# Nanobody against an archaeal L7Ae-family protein: worked problems in interface design

The target is a ribosomal L7Ae/L30e/S12e/Gadd45 family protein from Archaea, and the sequence shown may be one domain of it. The binder, a nanobody, covers a surface built from helices and the loops beside them. One part is greasy, with a proline and a phenylalanine side by side in a loop; another carries acidic side chains.

Both the structures and the effects on binding described here are computed by a predictive model; none has been measured at the bench.

Target sequence: MIENLQKALKENKLVFGTKESLKSIKTGKAKEVFLAKNIDEEVKEEVEKYAKIEGIKVNILEKDNVELGALCKKPFSISVLCY

Starting nanobody sequence: QVQLVESGGGLVQAGGSLRLSCAASGSTFSKHPSGWYRQAPGKQRELVAAIYTPTLTNYADSVKGRFTISRDNAKNTVYLQMNSLKPGDTAVYYCNLPIVTKYDLPQYWGQGTQVTVSS

Here is the predicted structure of the unmutated complex.
Amino acid sequence: MIENLQKALKENKLVFGTKESLKSIKTGKAKEVFLAKNIDEEVKEEVEKYAKIEGIKVNILEKDNVELGALCKKPFSISVLCY
Amino acid sequence: QVQLVESGGGLVQAGGSLRLSCAASGSTFSKHPSGWYRQAPGKQRELVAAIYTPTLTNYADSVKGRFTISRDNAKNTVYLQMNSLKPGDTAVYYCNLPIVTKYDLPQYWGQGTQVTVSS
Repeated sequence: MIENLQKALKENKLVFGTKESLKSIKTGKAKEVFLAKNIDEEVKEEVEKYAKIEGIKVNILEKDNVELGALCKKPFSISVLCY
Repeated sequence: QVQLVESGGGLVQAGGSLRLSCAASGSTFSKHPSGWYRQAPGKQRELVAAIYTPTLTNYADSVKGRFTISRDNAKNTVYLQMNSLKPGDTAVYYCNLPIVTKYDLPQYWGQGTQVTVSS
């Protein structure tokens, strides 16, 4: 789970943020999705809906959105990531 | 409306120091990651430093050990302390406050403050 996230980050394969991640999920390009533990419930439900349709694995992380931003070295919080 | 005002730039000799300030109105720094970017002529804007919490920060490799980002929540201001300045640090420095909403990432930028480091 977290290992795949760290690998994708190292390989510059991650899509960052809710809008871009949903686009990747809906077009069937995403392989695996990671959610911040404090994700907005409405956003979570939308992500899970489309991930289920596309057969994409969804992981809820122990990190909040601010911690994910820092992990990814982005100066903003991140609730949804995918590769 | 969110507005960011940078100050503290200027001309300085190599080896010198400057402290940049970014004061915000219409929103606060205290609950949002924020950062400083710089842009030299003919180059792309690059991230210099980011602050997530008072103790969680990131820096570009080119400035590690020389620059320090900090935040004063009471003054709603973010700072960039720049020490041991080099001519290669010459650029316009921009303060950035991304405010993440449910689906979007609106970003707010200051007008920029010029830093010029002479040999």

Numbering runs sequentially along each chain, so it may differ from standard antibody schemes.

In the starting model, target residues Pro75 and Phe76 form the greasy centre. The binder's Pro33, Tyr37, Leu47, Ala50 and Tyr52 rest on Pro75, while Pro33, Pro98 and Leu105 cover Phe76. To one side, Tyr52, Leu56 and Asn58 meet the target helix at Gly69 and Ala70. To the other, Lys102 and Tyr103 reach the target's Thr18, Asp40, Glu42, Val43 and Glu46.

Each step modifies the reference, which is the best-predicted design so far. A mutation enters the reference only if the prediction improves.

## Step 1: P98I/L105S

Q: Pro98 and Leu105, both in CDR3, lie against the target's Phe76. One mutation swaps a nonpolar residue for another; the second puts in a small polar one. What is the expected affinity change for the P98I/L105S variant?

A: A decrease, by the model's estimate. The variant's placement is too uncertain to read new contacts from. Serine probably covers Phe76 less well than leucine, but the pair cannot show which mutation matters more. The reference stays the starting design.

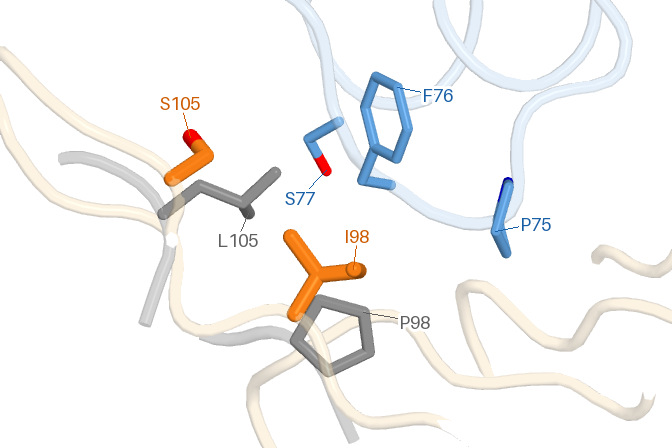
Close-up of P98I/L105S, with the old side chains gray, the new ones orange and target residues Pro75, Phe76 and Ser77 blue. Throughout, dashed lines are the polar contacts of just the one model drawn; the text goes by what most predictions agree on, which may be fewer bonds.

## Step 2: S34T/Y103Q

Q: Ser34 in CDR1 only grazes the target's Pro75. Tyr103 in CDR3 does far more: it packs against Thr18, Leu22, Val43 and Glu46, and hydrogen-bonds to Glu46. Will S34T/Y103Q let the binder engage the target more strongly?

A: No, less strongly, according to the prediction. The model does not settle on a reliable arrangement for the variant. Glutamine is polar but lacks an aromatic ring, so poorer packing at position 103 is a plausible cause. The mutations are not separated, and the reference is unchanged.

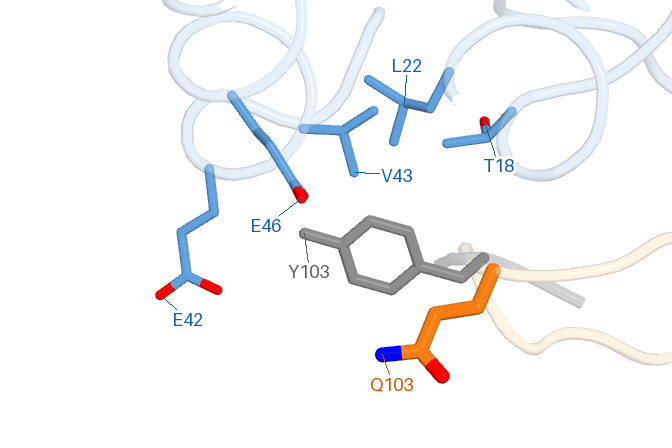
Close-up of Y103Q, with target residues Thr18, Leu22, Glu42, Val43 and Glu46.

## Step 3: S34V/L105W

Q: Ser34 is again the residue at the edge of Pro75, and Leu105 again covers Phe76. Both replacements are nonpolar, and tryptophan is much the larger. Would you be able to tell me whether S34V/L105W damages the interface between this binder and the target?

A: Yes, binding likely suffers. No dependable contacts can be assigned to Val34 or Trp105. Tryptophan may be too bulky for the space leucine occupied, though valine's share of the loss is unknown. The starting design remains the reference.

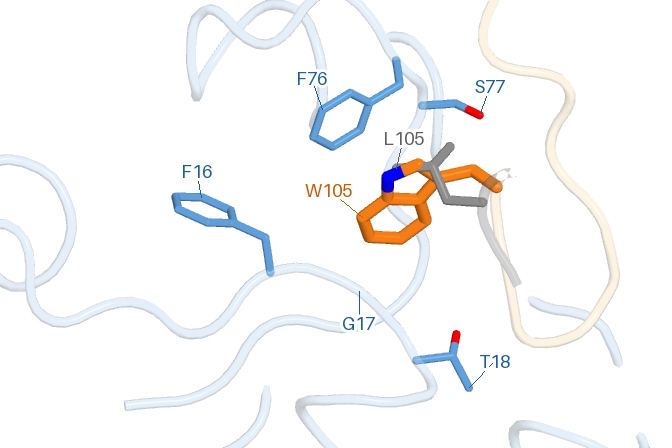
Close-up of L105W, with target residues Phe16, Gly17, Thr18, Phe76 and Ser77.

## Step 4: K102Q

Q: Lys102 in CDR3 packs against the target's Asp40 and Val43 and forms a salt bridge with Glu42. Glutamine keeps a polar side chain but carries no charge. Does K102Q favour binding or disfavour it?

A: It disfavours it, the model predicts. The new side chain's position is not predicted with confidence. The simplest inference is that a neutral residue cannot replace the lysine's charge pairing with Glu42. Lys102 is kept.

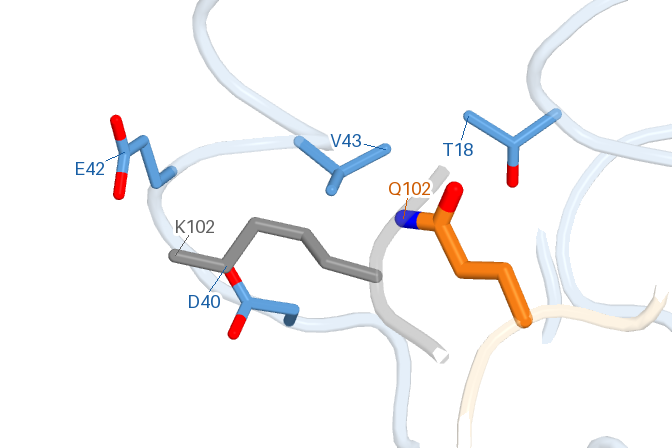
Close-up of K102Q, the variant laid onto the earlier design's pose, with target residues Thr18, Asp40, Glu42 and Val43.

## Step 5: K102H

Q: The same lysine, with the same contacts to Asp40, Glu42 and Val43, now becomes histidine, which is usually only partly charged near neutral pH. Would K102H tighten or loosen the grip on the target?

A: Loosen it, by the model's reckoning. Once more the predicted complex is too unsure to give His102 definite partners. Histidine's weaker positive charge probably makes it a poorer match for this acidic patch. The reference does not move.

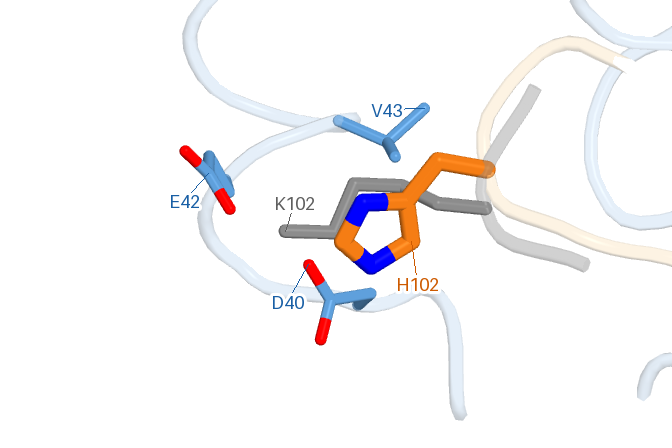
Close-up of K102H, with target residues Asp40, Glu42 and Val43.

## Step 6: S34A/N58S

Q: Ser34 sits lightly beside Pro75. Asn58 in CDR2 uses its side chain to hydrogen-bond to the backbone of the target's Ala70. Both mutations shrink the side chain. How does S34A/N58S look for binding?

A: Poor; the computed binding deteriorates. Neither new residue has a trustworthy set of contacts. Serine is shorter than asparagine and may fail to keep the link to Ala70, but Ala34 changes at the same time. The starting design is still the reference.

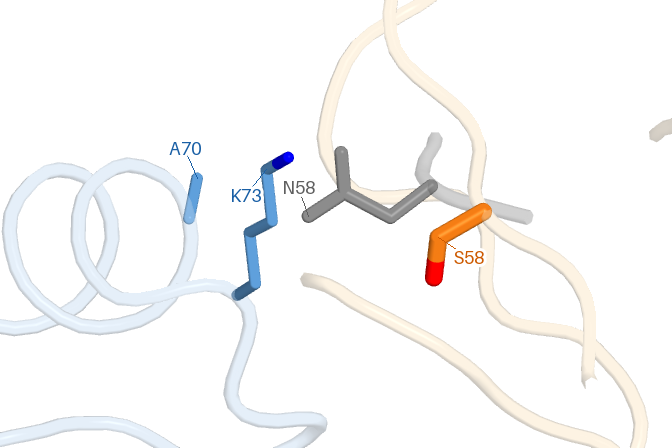
Close-up of N58S, with target residues Ala70 and Lys73.

## Step 7: A50V

Q: Ala50 in CDR2 rests against the target's Pro75. Valine is also nonpolar but somewhat larger. What is the expected affinity change for the A50V variant?

A: An increase, the model predicts. Val50 keeps the same partner, Pro75. Its extra nonpolar bulk probably covers the proline better, and as this is a single mutation, the gain belongs to it. A50V enters the reference, and later steps build on it.

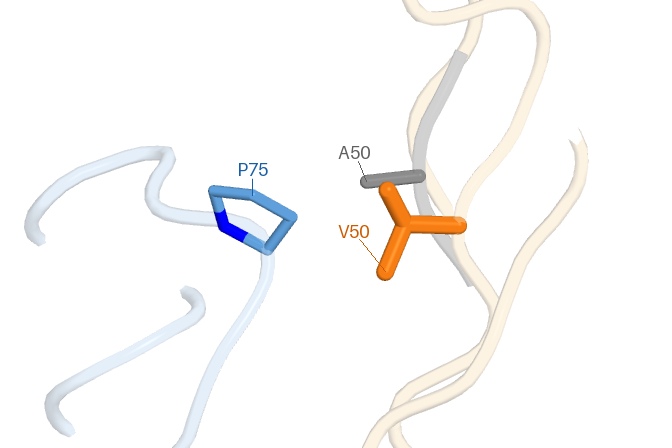
Close-up of A50V, with target residue Pro75.

## Step 8: K102Q

Q: With Val50 in place, Lys102 still packs against Asp40 and Val43 and pairs with Glu42. The glutamine mutation is tried in this new setting. Will K102Q let the binder engage the target more strongly?

A: No, far less strongly in the prediction. The model cannot place Gln102 with assurance. Loss of the positive charge facing Glu42 remains the likely reason, and Val50 does not make up for it. The reference keeps Lys102.

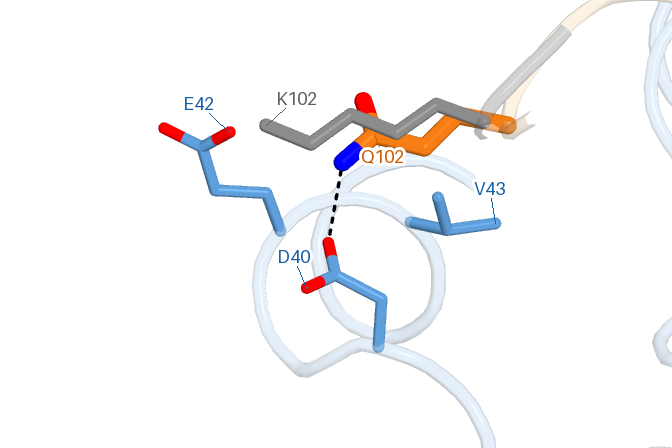
Close-up of K102Q in the Val50 design, with target residues Asp40, Glu42 and Val43.

## Step 9: T28S

Q: Thr28 in CDR1 has no lasting contact with the target. Serine is a slightly smaller residue that keeps the hydroxyl group. Would you be able to tell me whether T28S damages the interface between this binder and the target?

A: No, binding likely holds at about the same level. Ser28 also makes no steady contact. Elsewhere, the binder's Tyr103 loses its packing against Glu46, with little apparent cost. A mild swap away from the target probably has little to disturb. T28S is not carried forward.

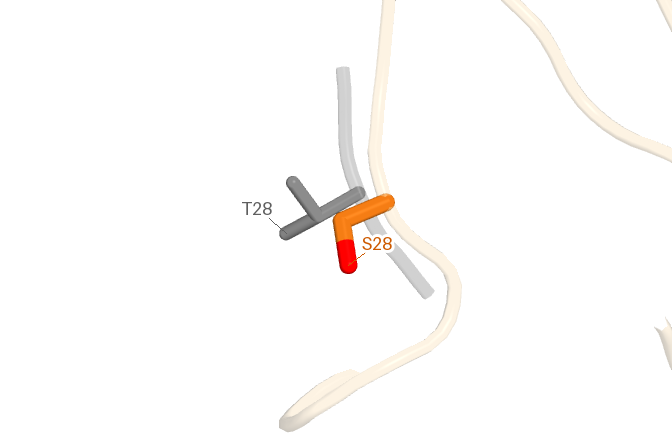
Close-up of T28S, with no target residue close enough to be drawn.

## Step 10: L56G/V100T

Q: Leu56 in CDR2 packs against the target's Ala70, and Val100 in CDR3 against Ser77. Glycine has no side chain beyond a hydrogen; threonine is near valine in size but more polar. Does L56G/V100T favour binding or disfavour it?

A: It disfavours it, and strongly, by prediction. The variant's binding arrangement is left unresolved. Glycine probably leaves Ala70 without its nonpolar cover, although the part played by Thr100 cannot be separated. Both original residues stay.

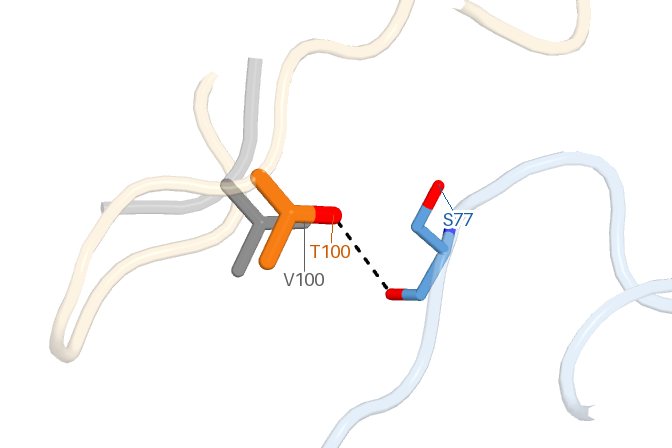
Close-up of V100T, with target residue Ser77.

## Step 11: Y52M/P98A

Q: Tyr52 in CDR2 packs against the target's Val66, Gly69, Ala70 and Lys74, and its side chain hydrogen-bonds to the backbone of Lys74. Pro98 covers Phe76. Would Y52M/P98A tighten or loosen the grip on the target?

A: Loosen it, by a wide margin in the model. No firm contacts emerge for either replacement. Methionine is nonpolar but has neither tyrosine's ring nor its hydroxyl, which may explain part of the loss; Ala98 may add to it. The reference is unaltered.

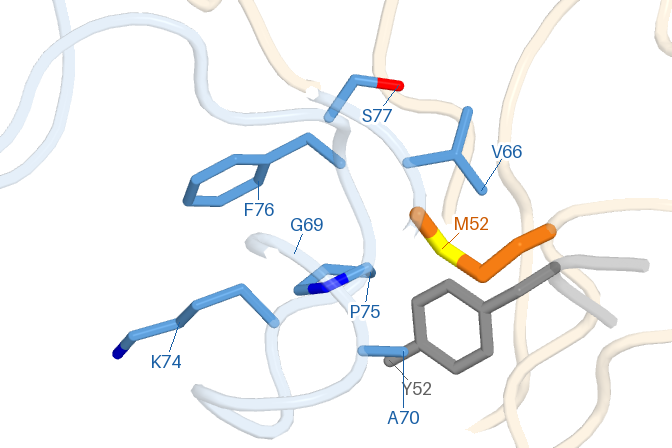
Close-up of Y52M, with target residues Val66, Gly69, Ala70, Lys74, Pro75, Phe76 and Ser77.

## Step 12: Y103L/L105G

Q: Tyr103 packs against Thr18, Leu22 and Glu46 of the target and hydrogen-bonds to Glu46, while Leu105 covers Phe76. How does Y103L/L105G look for binding?

A: Very poor; predicted binding deteriorates sharply. The model offers no settled pose to inspect. Leucine lacks the aromatic ring and hydroxyl of tyrosine, and glycine offers almost nothing to Phe76, so either mutation could contribute. Neither is adopted.

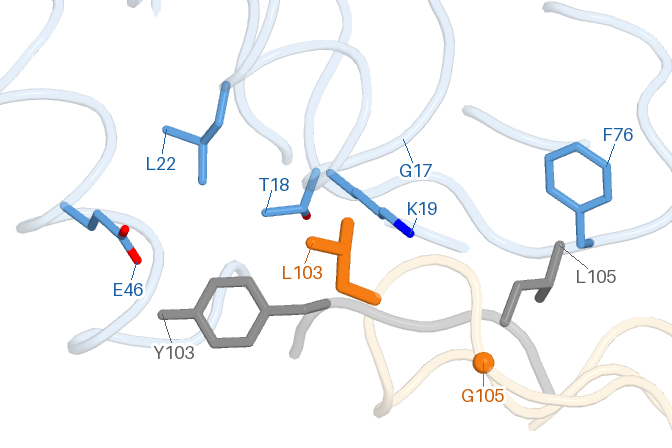
Close-up of Y103L/L105G, with target residues Gly17, Thr18, Lys19, Leu22, Glu46 and Phe76.

## Step 13: Y52H/N58D

Q: Tyr52 holds Val66, Gly69, Ala70 and Lys74, with its side-chain hydrogen bond to the Lys74 backbone. In the current reference, Asn58 merely brushes the target's Lys73. Aspartate would bring a negative charge near that lysine. What is the expected affinity change for the Y52H/N58D variant?

A: A decrease, the model suggests. Its placement of the variant is not firm enough to show whether Asp58 meets Lys73. Histidine is smaller than tyrosine and may cover less of the helix, but the two effects remain entangled. Tyr52 and Asn58 are retained.

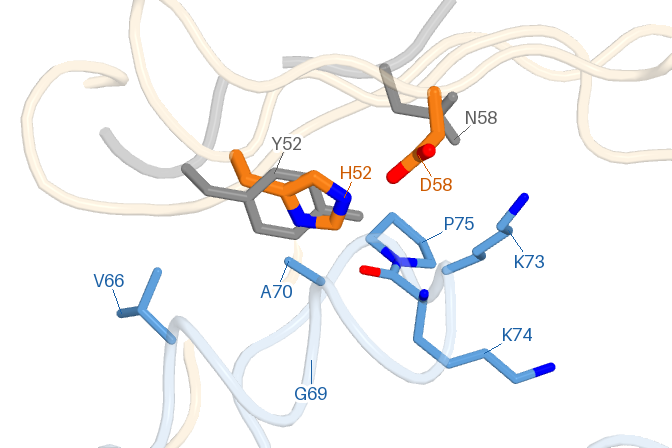
Close-up of Y52H/N58D, with target residues Val66, Gly69, Ala70, Lys73, Lys74 and Pro75.

## Step 14: K31S

Q: Lys31 in CDR1 has only a marginal contact with the target's Val66. Serine is shorter and uncharged. Will K31S let the binder engage the target more strongly?

A: No, about as strongly, in the model's view. Ser31 has the same faint contact with Val66. The lysine's length and charge probably contribute little here. The reference keeps Lys31.

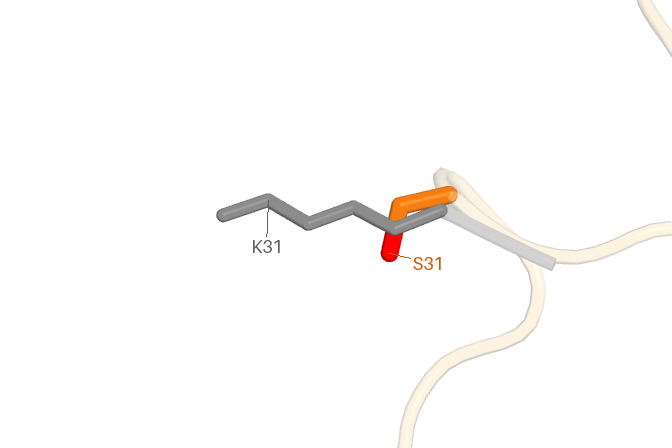
Close-up of K31S, with no target residue close enough to be drawn.

## Step 15: P98V

Q: Pro98 covers the target's Phe76. Here it changes alone, to another nonpolar residue. Would you be able to tell me whether P98V damages the interface between this binder and the target?

A: Yes, binding likely suffers. Val98 has no confidently predicted contacts. Since valine is also nonpolar, loss of greasy character is not an adequate explanation, and the contacts do not supply another. Pro98 stays in the reference.

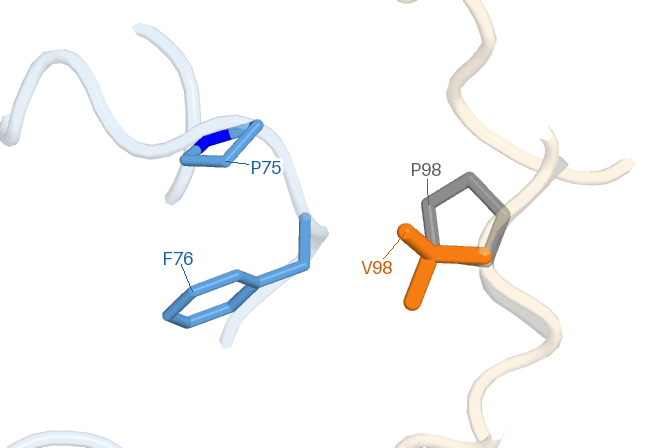
Close-up of P98V, with target residues Pro75 and Phe76.

## Step 16: D104N

Q: Asp104 in CDR3 comes only just within reach of the target's Lys19. Asparagine is similar in size but has no charge. Does D104N favour binding or disfavour it?

A: Neither, it seems, from the prediction. Asn104 has no steady contact with the target. The aspartate's contact was already slight, so removing its charge probably costs little in this setting. D104N is left out.

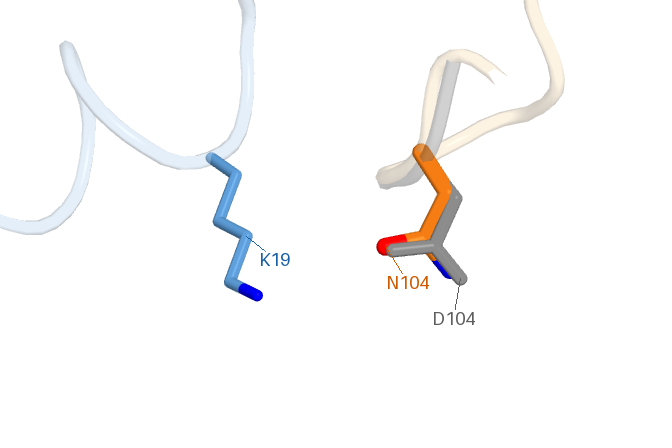
Close-up of D104N, with target residue Lys19.

## Step 17: N96L/P98S

Q: Asn96 in CDR3 makes no steady contact with the target, while Pro98 lies on Phe76. One mutation introduces a nonpolar side chain, the other a small polar one. Would N96L/P98S tighten or loosen the grip on the target?

A: Tighten it, the model predicts. Leu96 now packs against Pro75. Ser98 still touches Phe76, and its side chain hydrogen-bonds to the Pro75 backbone. Nearby, Tyr37 gains Pro75, and the side chains of Tyr52 and Asn58 hydrogen-bond to the backbones of Gly69 and Ala70; Pro33 and Tyr52 lose Val66. Leucine's nonpolar cover on Pro75 probably helps, but the pair is not separated. Both mutations join Val50 in the reference.

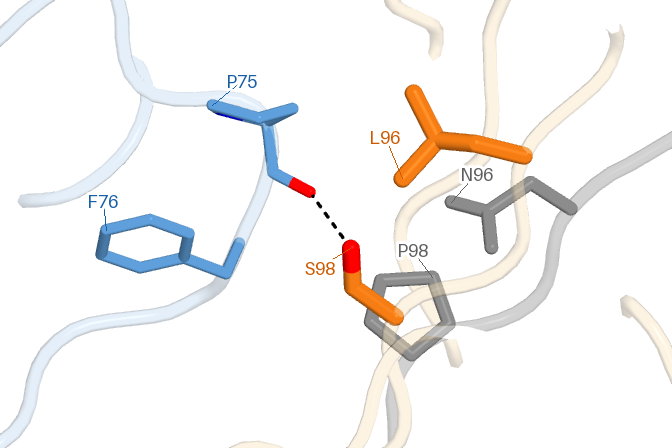
Close-up of N96L/P98S, with target residues Pro75 and Phe76.

## Step 18: N58I

Q: Asn58 now hydrogen-bonds through its side chain to the backbone of the target's Ala70. Isoleucine cannot make that bond, but it is larger and nonpolar. How does N58I look for binding?

A: Promising: computed binding improves. Ile58 packs against Ala70 and Lys73. Tyr52 regains Val66 but loses its packing on Lys74, and Tyr103 loses its packing on Glu46. Nonpolar contact at position 58 probably outweighs the lost hydrogen bond. N58I is carried forward.

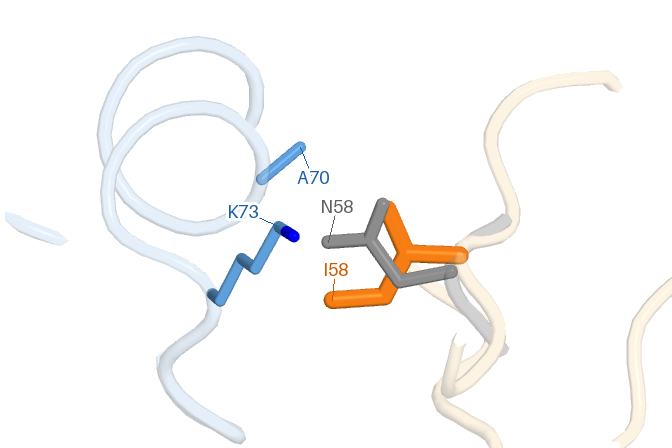
Close-up of N58I, with target residues Ala70 and Lys73.

## Step 19: Y103W/L105P

Q: Tyr103 packs against Thr18, Leu22 and Val43, hydrogen-bonds to Glu46, and makes a backbone-to-backbone hydrogen bond with Lys19. Leu105 covers Phe76. What is the expected affinity change for the Y103W/L105P variant?

A: An increase, in the model's estimate. Trp103 packs against Thr18, Glu42 and Val43, without the tyrosine's hydrogen bonds, and Pro105 still covers Phe76. Asp104 gives up its salt bridge with Lys19 but packs against Gly17 and Thr18, its side chain hydrogen-bonding to the Thr18 backbone. Leu56 loses Val66, and Ser98 its hydrogen bond to Pro75. Tryptophan's large aromatic surface may compensate, though the two mutations are not isolated. Both enter the reference.

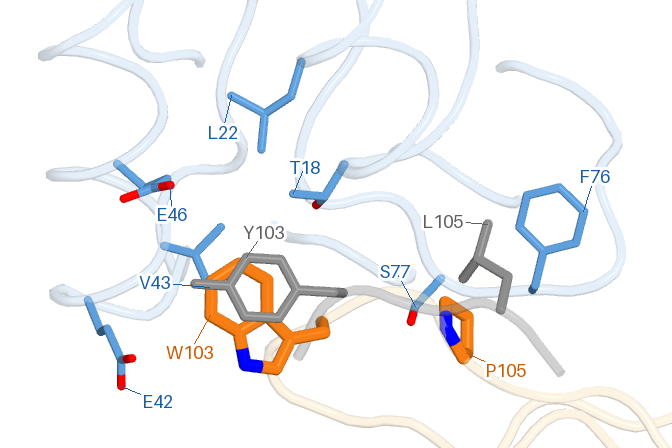
Close-up of Y103W/L105P, with target residues Thr18, Leu22, Glu42, Val43, Glu46, Phe76 and Ser77.

## The resulting design

The last reference is the best-predicted design overall. It combines A50V, N58I, N96L, P98S, Y103W and L105P, and is predicted to bind far better than the start, with a confidently modelled interface.

Final nanobody sequence: QVQLVESGGGLVQAGGSLRLSCAASGSTFSKHPSGWYRQAPGKQRELVAVIYTPTLTIYADSVKGRFTISRDNAKNTVYLQMNSLKPGDTAVYYCLLSIVTKWDPPQYWGQGTQVTVSS

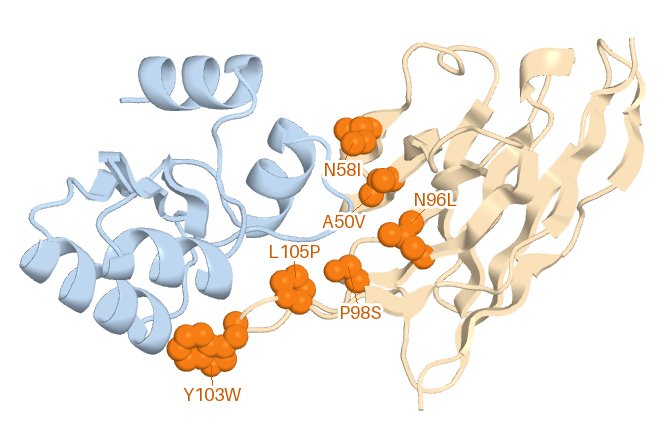
The whole final complex, target pale blue and binder pale orange, with the side chains that differ from the start as orange spheres.

## What this target wants from a binder

Around the target's Pro75 and Phe76, the predictions favor close nonpolar cover. Valine at binder position 50 is the clearest case, being a gain from a single mutation. Leu96 on Pro75 fits the same idea, but it arrived with Ser98. Position 98 is subtler: valine alone is disfavoured, isoleucine and alanine appear only in losing pairs, and serine appears in a winning one, so greasiness is no reliable guide there. At position 105, proline is found in a favoured pair, while serine, glycine and tryptophan belong to disfavoured ones; a compact nonpolar residue looks the safer choice.

Along the helix at Ala70, a nonpolar side chain at position 58 that also reaches Lys73 is favoured over asparagine. Tyr52 is best kept, since methionine and histidine both occur in losing pairs, and Leu56 is better not cut back to glycine, with the same caution about paired mutations.

By the acidic patch, position 102 calls for a full positive charge: lysine meets Glu42, and neither glutamine nor histidine replaces it in the predictions. Next to it, position 103 appears to want a large aromatic residue. Tryptophan comes with a gain, while glutamine and leucine come with losses, always alongside another mutation.

Positions 28 and 31 tolerate serine and offer little leverage. Asp104 could be neutralised at no predicted cost early on, but it has more contacts in the final design, where that change is untested. Position 34 remains open, because threonine, valine and alanine were each tried only beside a second mutation.